# Nanobody edits against a myomesin-2-like protein

The target was a myomesin-2-like protein from Amniota, possibly just one domain of it.

Target sequence: MRIGGSEEIAWMQICEPTEKDKGKYTFELFDGKDAHKRTIDLSGQAYDDAYAEFQRLKAAAFAEKNRGKVIGGLPDVVTIMEGKTLNLTCTVFGNPDPEVVWFKNEKLLELNDHYVVTLEQGKYASLIIKGVSSEDSGKYSINVKNKYGGEMVDVTVSVYKHGEELPDIKPAASGKARLIPADPAQEPAMSKPAKSGRK

Starting nanobody, numbered sequentially along the chain: DVQLVESGGGLVQAGGSLGLSCAASGTIRNIIVVGWYRQAPGKQREMVATSTKGGSTSYADSAKGRFTISRDNAKNTVYLQMNSLKPEDTAVYYCNYLDLDTVNEADDYWGQGTQVTVSS

Folding the sequences together gives this model.
């Protein structure tokens, strides 16, 4: 509990509220002549609403902590010579373990013998592109998601031909993940007061 | 350089079994994926089975339940056990190693292939 005030305002704050914080709180204010009392009742609908909001925020923080994420290893831009085999490996996180799906130019990557896709231990995700050609150039995206949500991260692949000079590609500031919302069933249930009979 | 030598191919009756092996020699740094591929006459080469460094496996639909990929890291050898063979499994079988060269590039090594023929 935090308490403060000025000459014109008195306030209090209850951090991480519980059922033990329900009750009437009386402030006594002195105006230089007389004491004035005000009572705040934190045991009715206002408390239940505040408690529900606290539970909602707590569940949202939990979901953000546990959602699918790419935590490292994926470059913003990669250049590769035609005919070489490209390896894109990154570390992912999620609790529960995330699902991983790859896209090329916003389309779901169809797996065939040109691609190898792996996910080791729910943590190490790889896309391997065998014998790249100019048709393999494009924007690739990893989608890492669980029931708490996830994110999508892009990598730009530029294939250069045999004998060409390496392109001088300066990536945009594209390290930002695109967030994927949680499944609707992850919102906390609203707690409702069951107490009736207090008089 | 890495050299891959397949063995174990041959002629087998439909319903029979055959075990393939692929021995790797030379300097291997970081094998991230090993696999078996096959090419039947007049067809494109197709994946049959792959195995990652961590032991995750993947199979083509035509191989699921009949074929098993395994590896012996001490011998640098990968195996393909093929059971319940069908005439449609007739092909040249190739082993493939993906050896990580740099963070984003791998070397793609292929064997010479071994013929598997399944008679009806």
């Amino acid at each position: 509990m935090r308490i403060g005030g000025s000459e014109e305002i008195a306030w209090m704050q209850i951090c991480e509220p519980t059922e033990k914080d329900k009750g009437k709180y009386t402030f006594e204010l002195f105006d230089g002549k007389d004491a004035h009392k005000r009572t705040i009742d934190l045991s009715g609908q206002a408390y239940d609403d505040a408690y529900a909001e606290f539970q909602r925020l707590k569940a949202a923080a939990f979901a953000e902590k546990n959602r699918g994420k790419v935590i490292g290893g994926l470059p913003d831009v990669v250049t590769i010579m035609e005919g070489k085999t490209l390896n894109l490996t990154c570390t992912v996180f999620g609790n529960p373990d995330p699902e991983v799906v790859w896209f090329k130019n916003e389309k779901l990557l169809e797996l065939n013998d040109h691609y190898v896709v792996t996910l080791e231990q729910g943590k190490y995700a790889s896309l391997i592109i065998k014998g790249v050609s100019s048709e393999d150039s494009g924007k690739y995206s990893i989608n890492v998601k669980n029931k708490y949500g996830g994110e999508m991260v892009d990598v730009t692949v530029s294939v250069y031909k045999h004998g060409e000079e390496l392109p001088d590609i300066k990536p945009a500031a594209s390290g930002k993940a695109r967030l994927i919302p949680a499944d609707p069933a992850q919102e906390p249930a609203m707690s409702k007061p069951a107490k009736s009979g207090r008089k | 350089d890495v050299q891959l030598v397949e063995s174990g191919g041959g002629l087998v009756q439909a319903g029979g079994s055959l075990g393939l092996s692929c021995a790797a020699s030379g300097t291997i740094r970081n094998i991230i994926v090993v696999g078996w591929y096959r090419q039947a006459p007049g067809k494109q080469r197709e994946m049959v089975a792959t195995s990652t460094k961590g032991g995750s496996t993947s199979y083509a639909d035509s191989a699921k339940g009949r074929f098993t990929i395994s590896r012996d890291n001490a011998k640098n050898t990968v195996y393909l056990q093929m059971n319940s063979l069908k005439p449609e499994d007739t092909a040249v079988y190739y082993c493939n190693y993906l050896d990580l060269d740099t963070v984003n590039e791998a070397d793609d090594y292929w064997g010479q292939g071994t013929q598997v023929t399944v008679s009806s």

All structures here were computed, and each effect on binding is a prediction drawn from the modelled interface, not a measurement.

## Step 1: N104→Y

N104→Y, in the binder's CDR3, had a strongly negative predicted effect, and the starting design remained the running best. The asparagine had rested against target V78 and hydrogen-bonded to the backbone of target N87 through both its main chain and its side chain. With tyrosine, the nanobody could not be placed reliably. The starting design may have depended heavily on that small polar anchor.

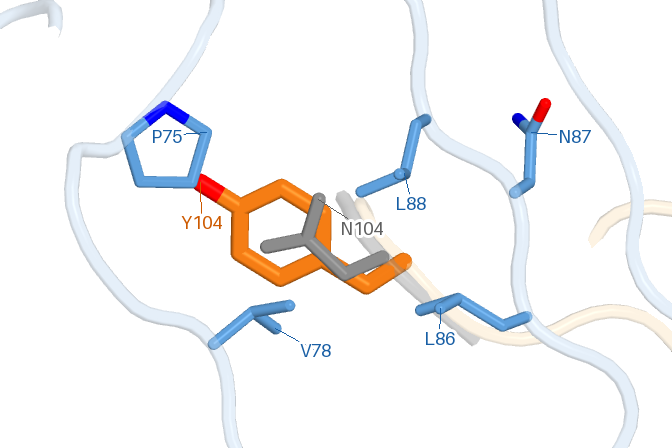
N104→Y near target V78 and N87, with the old side chain gray, the new one orange and target residues blue. The close-ups each come from a single predicted structure, whose polar contacts are dashed; the text follows the consensus of the predictions, so the two can differ.

## Step 2: I32→K

The predicted effect of I32→K in CDR1 was positive, making this the running best. Isoleucine had only grazed target N87 and I128. Lysine laid its aliphatic stem against I128 and hydrogen-bonded to target T89 and S126, a plausible match of a long, amine-tipped side chain to a greasy spot beside hydroxyl groups. In the framework, binder Y37 gained contact with target D113, and binder R45 formed a salt bridge to it.

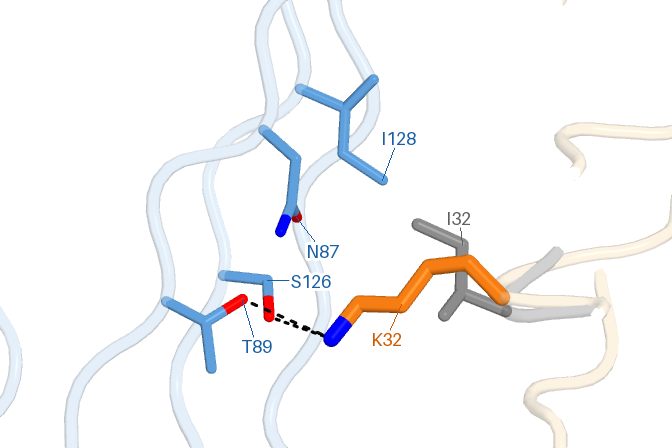
I32→K with target N87, T89, S126 and I128.

## Step 3: K32→I + K53→R

Together, K32→I in CDR1 and K53→R in CDR2 had a large negative predicted effect and were dropped. Restoring isoleucine gave up the hydrogen bonds to target T89 and S126 and loosened the contact with I128. Binder K53 had just brushed target E120, and arginine found no lasting partner. Step 2 suggested that losing K32 explained at least part of the decline, but the arginine's share was unknown.

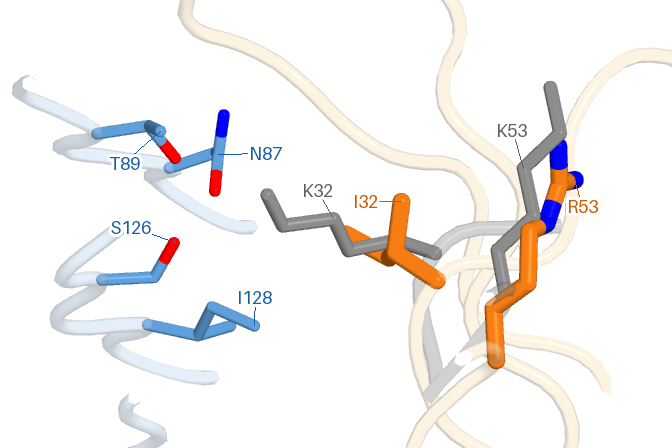
K32→I + K53→R, with target N87, T89, S126 and I128 drawn.

## Step 4: L100→K

For L100→K in CDR3, the predicted effect was negative, so leucine stayed. It had leaned on target N87, whereas lysine made no consistent contact. Binder K32 moved against N87 and binder R45 added contact with target D113, but these gains evidently did not offset exchanging a packed hydrophobic group for an unpartnered charge.

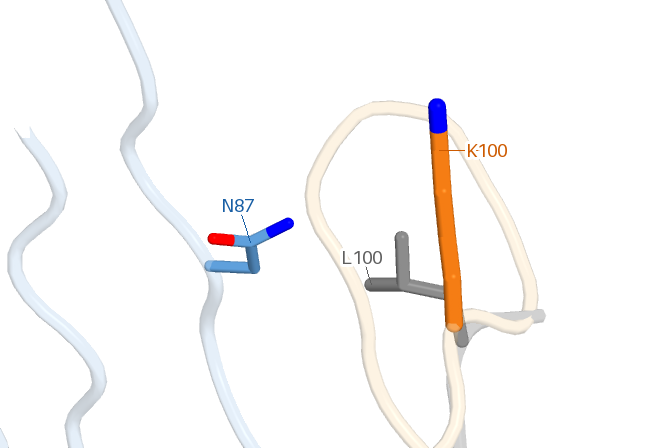
L100→K beside target N87.

## Step 5: G55→D + T102→S

G55→D in CDR2 and T102→S in CDR3 gave a positive predicted effect, and both entered the running best. The contacts did not explain it. Glycine had marginally touched target E120, aspartate had no stable partner, and neither threonine nor serine at binder position 102 engaged the target. A change in loop shape was conceivable, but neither edit could be credited alone.

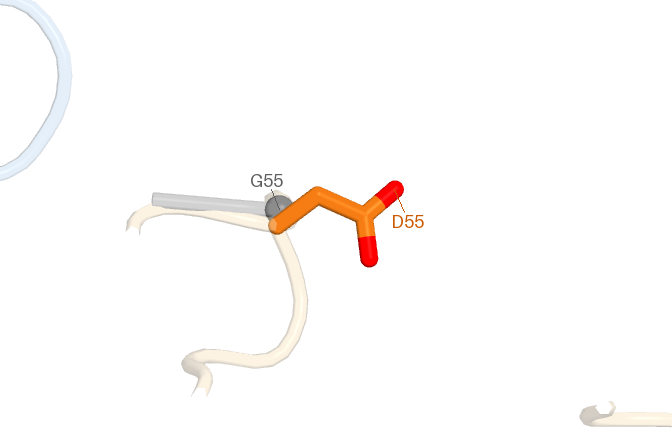
G55→D, with no target residue near enough to be drawn.

## Step 6: E105→W

E105→W in CDR3 was strongly negative for predicted binding and was not kept. Glutamate had lain against target I80. Tryptophan retained that contact and also reached target K84, so it touched more of the target yet fared worse. Perhaps the rigid indole suited this spot less well than a flexible acid near a lysine, although no salt bridge had been modelled there.

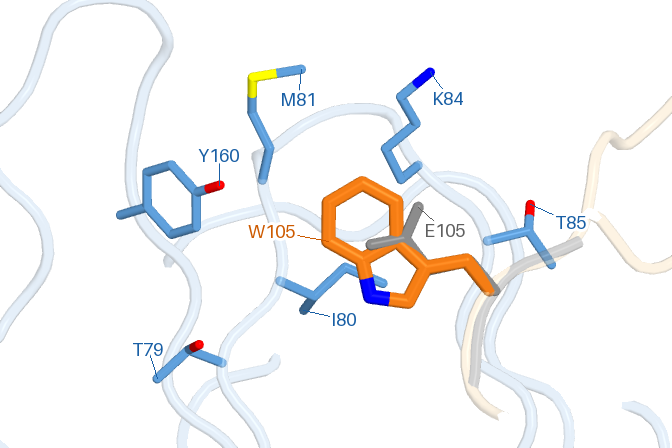
E105→W among target residues including I80, K84 and T85.

## Step 7: N104→D

A large negative predicted effect followed N104→D in CDR3, leaving the running best unchanged. No dependable complex emerged to replace asparagine's contacts with target V78 and N87. Aspartate has almost the same shape, but its side chain cannot donate a hydrogen bond and brings a charge. Holding a carboxylate against a valine and the target's backbone was probably costly.

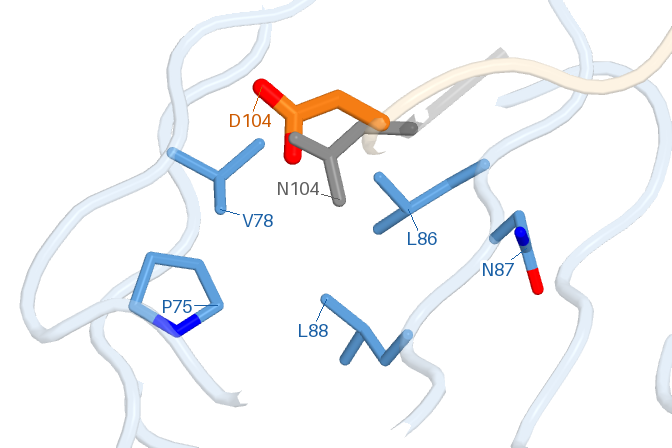
N104→D with target P75, V78, L86, N87 and L88.

## Step 8: S56→M

With S56→M in CDR2, the predicted effect was negative, and serine was retained. Serine had sat against target E120, while methionine touched both E120 and L119. The extra hydrophobic contact brought no net benefit, possibly because a long side chain was awkward beside the glutamate that binder T52 and G54 used for hydrogen bonding.

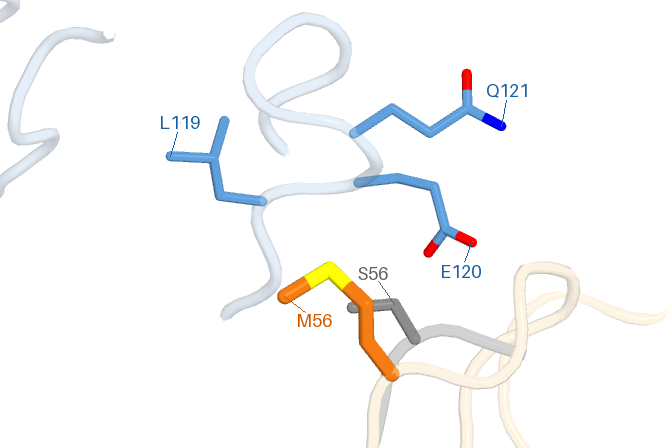
S56→M next to target L119, E120 and Q121.

## Step 9: E105→Y

E105→Y in CDR3 had a negative predicted effect and was set aside, though the penalty was smaller than for tryptophan. Tyrosine kept the glutamate's contact with target I80 and added a hydrogen bond to the backbone of target T79. That bond may have softened the cost of an aromatic ring, but the contacts alone did not show why glutamate did better.

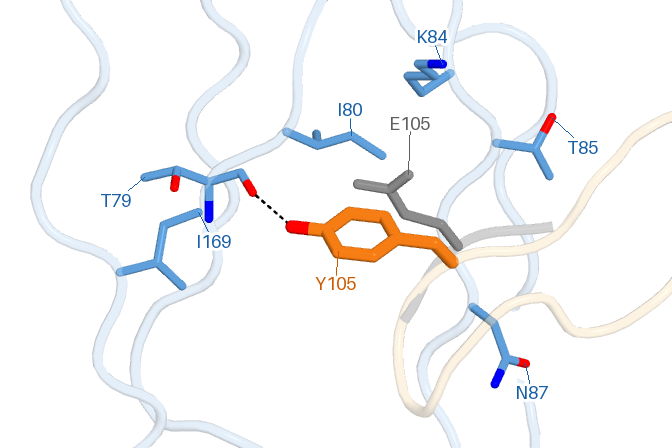
E105→Y with nearby target residues including T79, I80 and K84.

## Step 10: L98→E

The predicted effect of L98→E in CDR3 was heavily negative, and the edit was discarded. In the running best, leucine nestled against target V116, I128 and K130. With glutamate, the binding arrangement became too uncertain to read contacts from. Although a lysine was nearby, the patch was largely hydrophobic, and stripping water from a carboxylate there probably cost more than any charge pairing could repay.

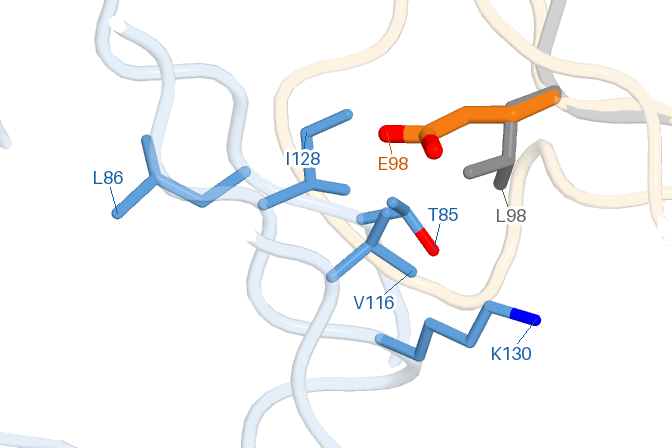
L98→E laid onto the earlier design's pose, near target V116, I128 and K130.

## Step 11: V33→A

Trimming CDR1 with V33→A gave a negative predicted effect, so valine remained. It had been in contact with target V116, which alanine no longer reached consistently, and binder S56 also lost its contact with target E120. The branched side chain seemed to fill a space that a single methyl group could not.

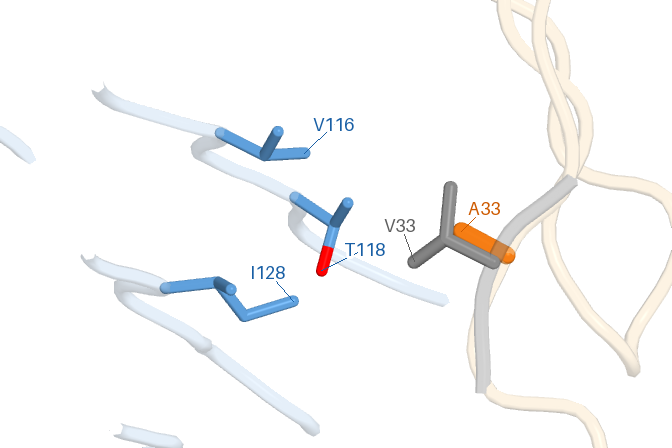
V33→A facing target V116, T118 and I128.

## Step 12: A106→L

A106→L in CDR3 had a positive predicted effect and became the running best. Leucine preserved alanine's main-chain hydrogen bond and side-chain contact with target T85, then extended to target N87 and I128. Binder K32 also gained contact with N87. Elsewhere, binder Y37 lost its hydrogen bond to target K130, and binder S56 and L100 lost their contacts with target E120 and N87, respectively. Fuller hydrophobic coverage of the strand surface apparently outweighed those losses.

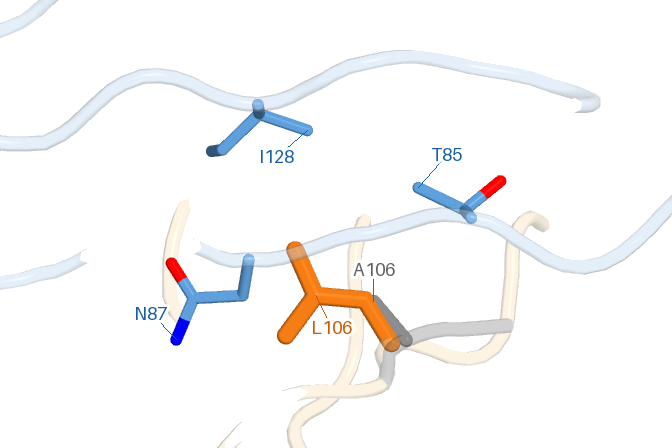
A106→L with target T85, N87 and I128.

## Step 13: D55→G + N104→Y

The pair D55→G in CDR2 and N104→Y in CDR3 was essentially neutral for predicted binding, and the running best stood. Glycine restored a faint touch on target E120, where aspartate had made none. Tyrosine lay against target P75 and V78 and kept the main-chain pairing with N87, but asparagine's side-chain hydrogen bond disappeared, as did the backbone bond from binder V103 to N87. Unlike in step 1, tyrosine was accommodated, though the accompanying glycine left the reason open.

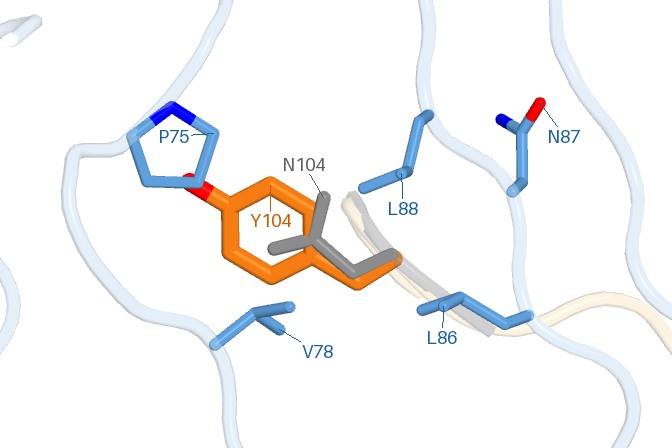
N104→Y near target P75, V78 and N87.

## Step 14: S56→K

S56→K in CDR2 came out negative in predicted effect and was not carried forward. Serine had lightly touched target L119 and E120. Lysine only skimmed L119 and did not pair with the glutamate. Binder K32 formed a salt bridge to E120 instead, while binder T52 and G54 both lost their hydrogen bonds to it. Together with the methionine result, this suggested that long side chains at position 56 unsettled the fit around E120.

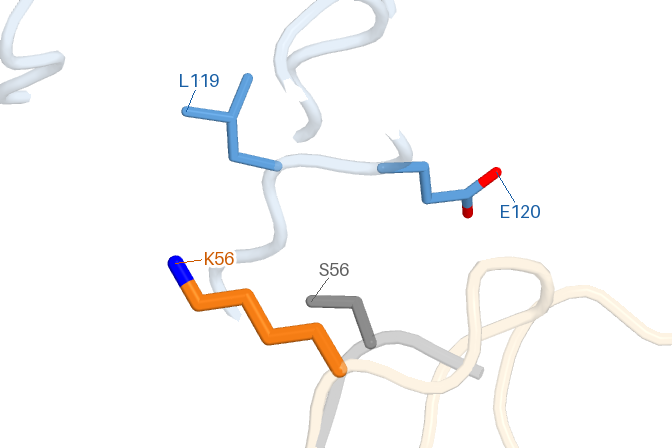
S56→K beside target L119 and E120.

## Step 15: L98→P + E105→L

Combining L98→P and E105→L in CDR3 produced a large negative predicted effect, and neither was kept. L98 had contacted target I128 and E105 had contacted target I80, but the variant could not be positioned with any certainty. Proline removes a backbone hydrogen-bond donor and restricts the loop, while leucine at 105 removes a charge. Both positions had already been sensitive, so either edit could have been responsible.

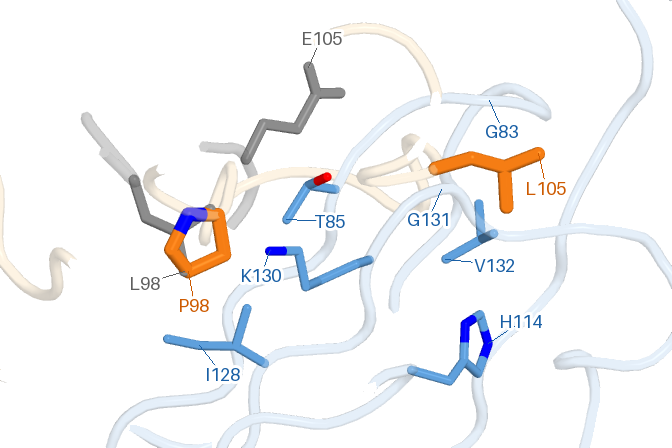
L98→P + E105→L laid onto the earlier design's pose, with target residues including T85, I128 and K130.

## Step 16: N104→Y

On its own, N104→Y in CDR3 left predicted binding about unchanged, and asparagine stayed in the running best. As in step 13, the ring met target P75 and V78 and the main-chain pairing with N87 survived, while the hydrogen bonds to N87 from the asparagine side chain and binder V103 were lost. Added packing seemed to balance lost polar contacts.

Tyrosine therefore did not need G55, and reverting D55 had apparently mattered little. The contrast with step 1 suggested that the edits accumulated since then had made the interface more tolerant.

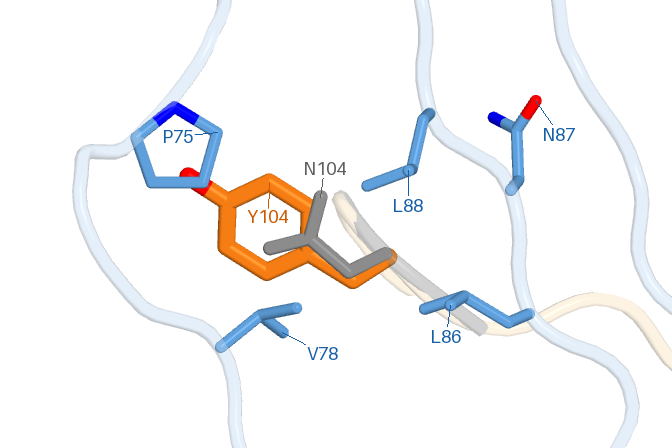
N104→Y with target P75, V78, L86, N87 and L88.

## Step 17: V33→N + T52→N

For V33→N in CDR1 with T52→N in CDR2, the predicted effect was strongly negative, and the pair was dropped. Valine had by then only loosely touched target V116, T118 and I128, and asparagine skimmed just V116 and T118. At position 52, asparagine still met target T118 but lost threonine's packing and hydrogen bond with E120. Binder K32 also slipped from target N87. Both the weakened hold on E120 and a polar group facing V116 were plausible causes, and they could not be separated.

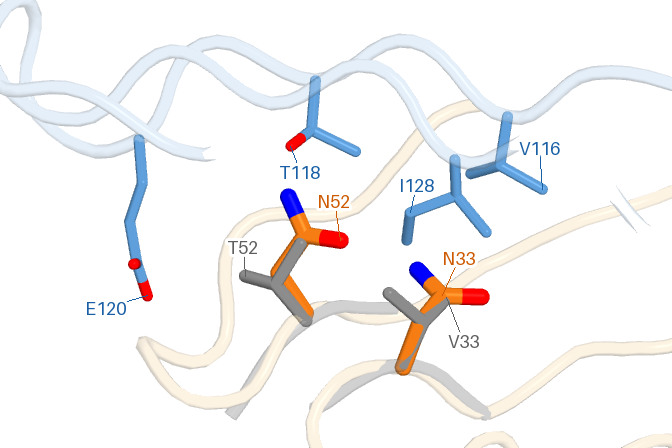
V33→N + T52→N with target V116, T118, E120 and I128.

## Step 18: E105→D

Shortening the CDR3 acid with E105→D had a large negative predicted effect, so glutamate stayed. Aspartate lost the contact with target I80 and made only glancing contact with target K84 and T85. Charge alone was thus insufficient, and glutamate's extra methylene probably supplied the reach to lie against I80.

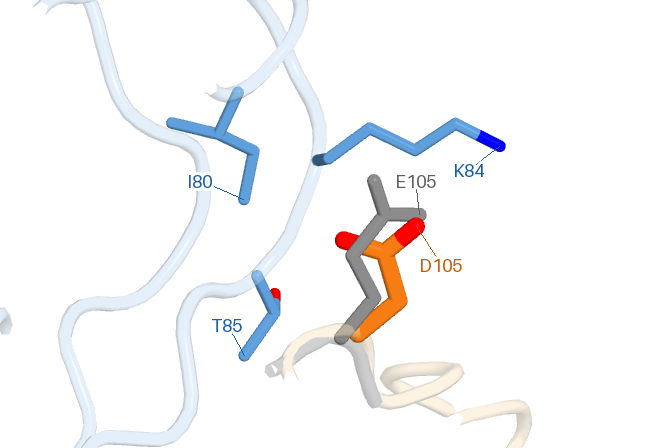
E105→D near target I80, K84 and T85.

## What this target wants from a binder

The best design came from step 12 and carried I32→K + G55→D + T102→S + A106→L. Its predicted binding was far better than that of the starting design, with moderate confidence in the modelled interface.

Final nanobody: DVQLVESGGGLVQAGGSLGLSCAASGTIRNIKVVGWYRQAPGKQREMVATSTKGDSTSYADSAKGRFTISRDNAKNTVYLQMNSLKPEDTAVYYCNYLDLDSVNELDDYWGQGTQVTVSS

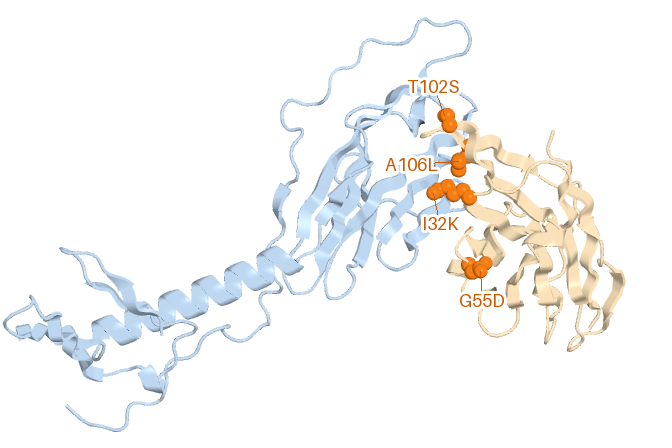
The final complex, with the target pale blue, the binder pale orange and side chains that differ from the start as orange spheres.

The predictions favored a CDR3 running along the target's strand at T85 and N87, held by backbone hydrogen bonds from binder V103, N104 and L106. Beside it, target I128 was covered by leucines at binder positions 98 and 106 and by the stem of K32, whose amine reached target T89 and S126. Position 105 did best with glutamate against target I80. Position 104 suited asparagine, with tyrosine an even trade only in the improved design.

Around this core, the models favored valine at 33, leucine at 100 and a small residue at 56, with binder T52 and G54 hydrogen-bonding to target E120. Binder Y37 and R45 engaged target D113, while binder N96 and D108 met target K130 through a hydrogen bond and a salt bridge. D55 and S102 helped as a pair without any clear contact.

The predictions disfavored acids at 98 or 104, lysine at 100, alanine at 33, long side chains at 56, and aromatics or a shorter acid at 105. Extra contacts alone did not ensure a predicted gain: the single edits that helped reached further across the surface around I128 while preserving the backbone pairing.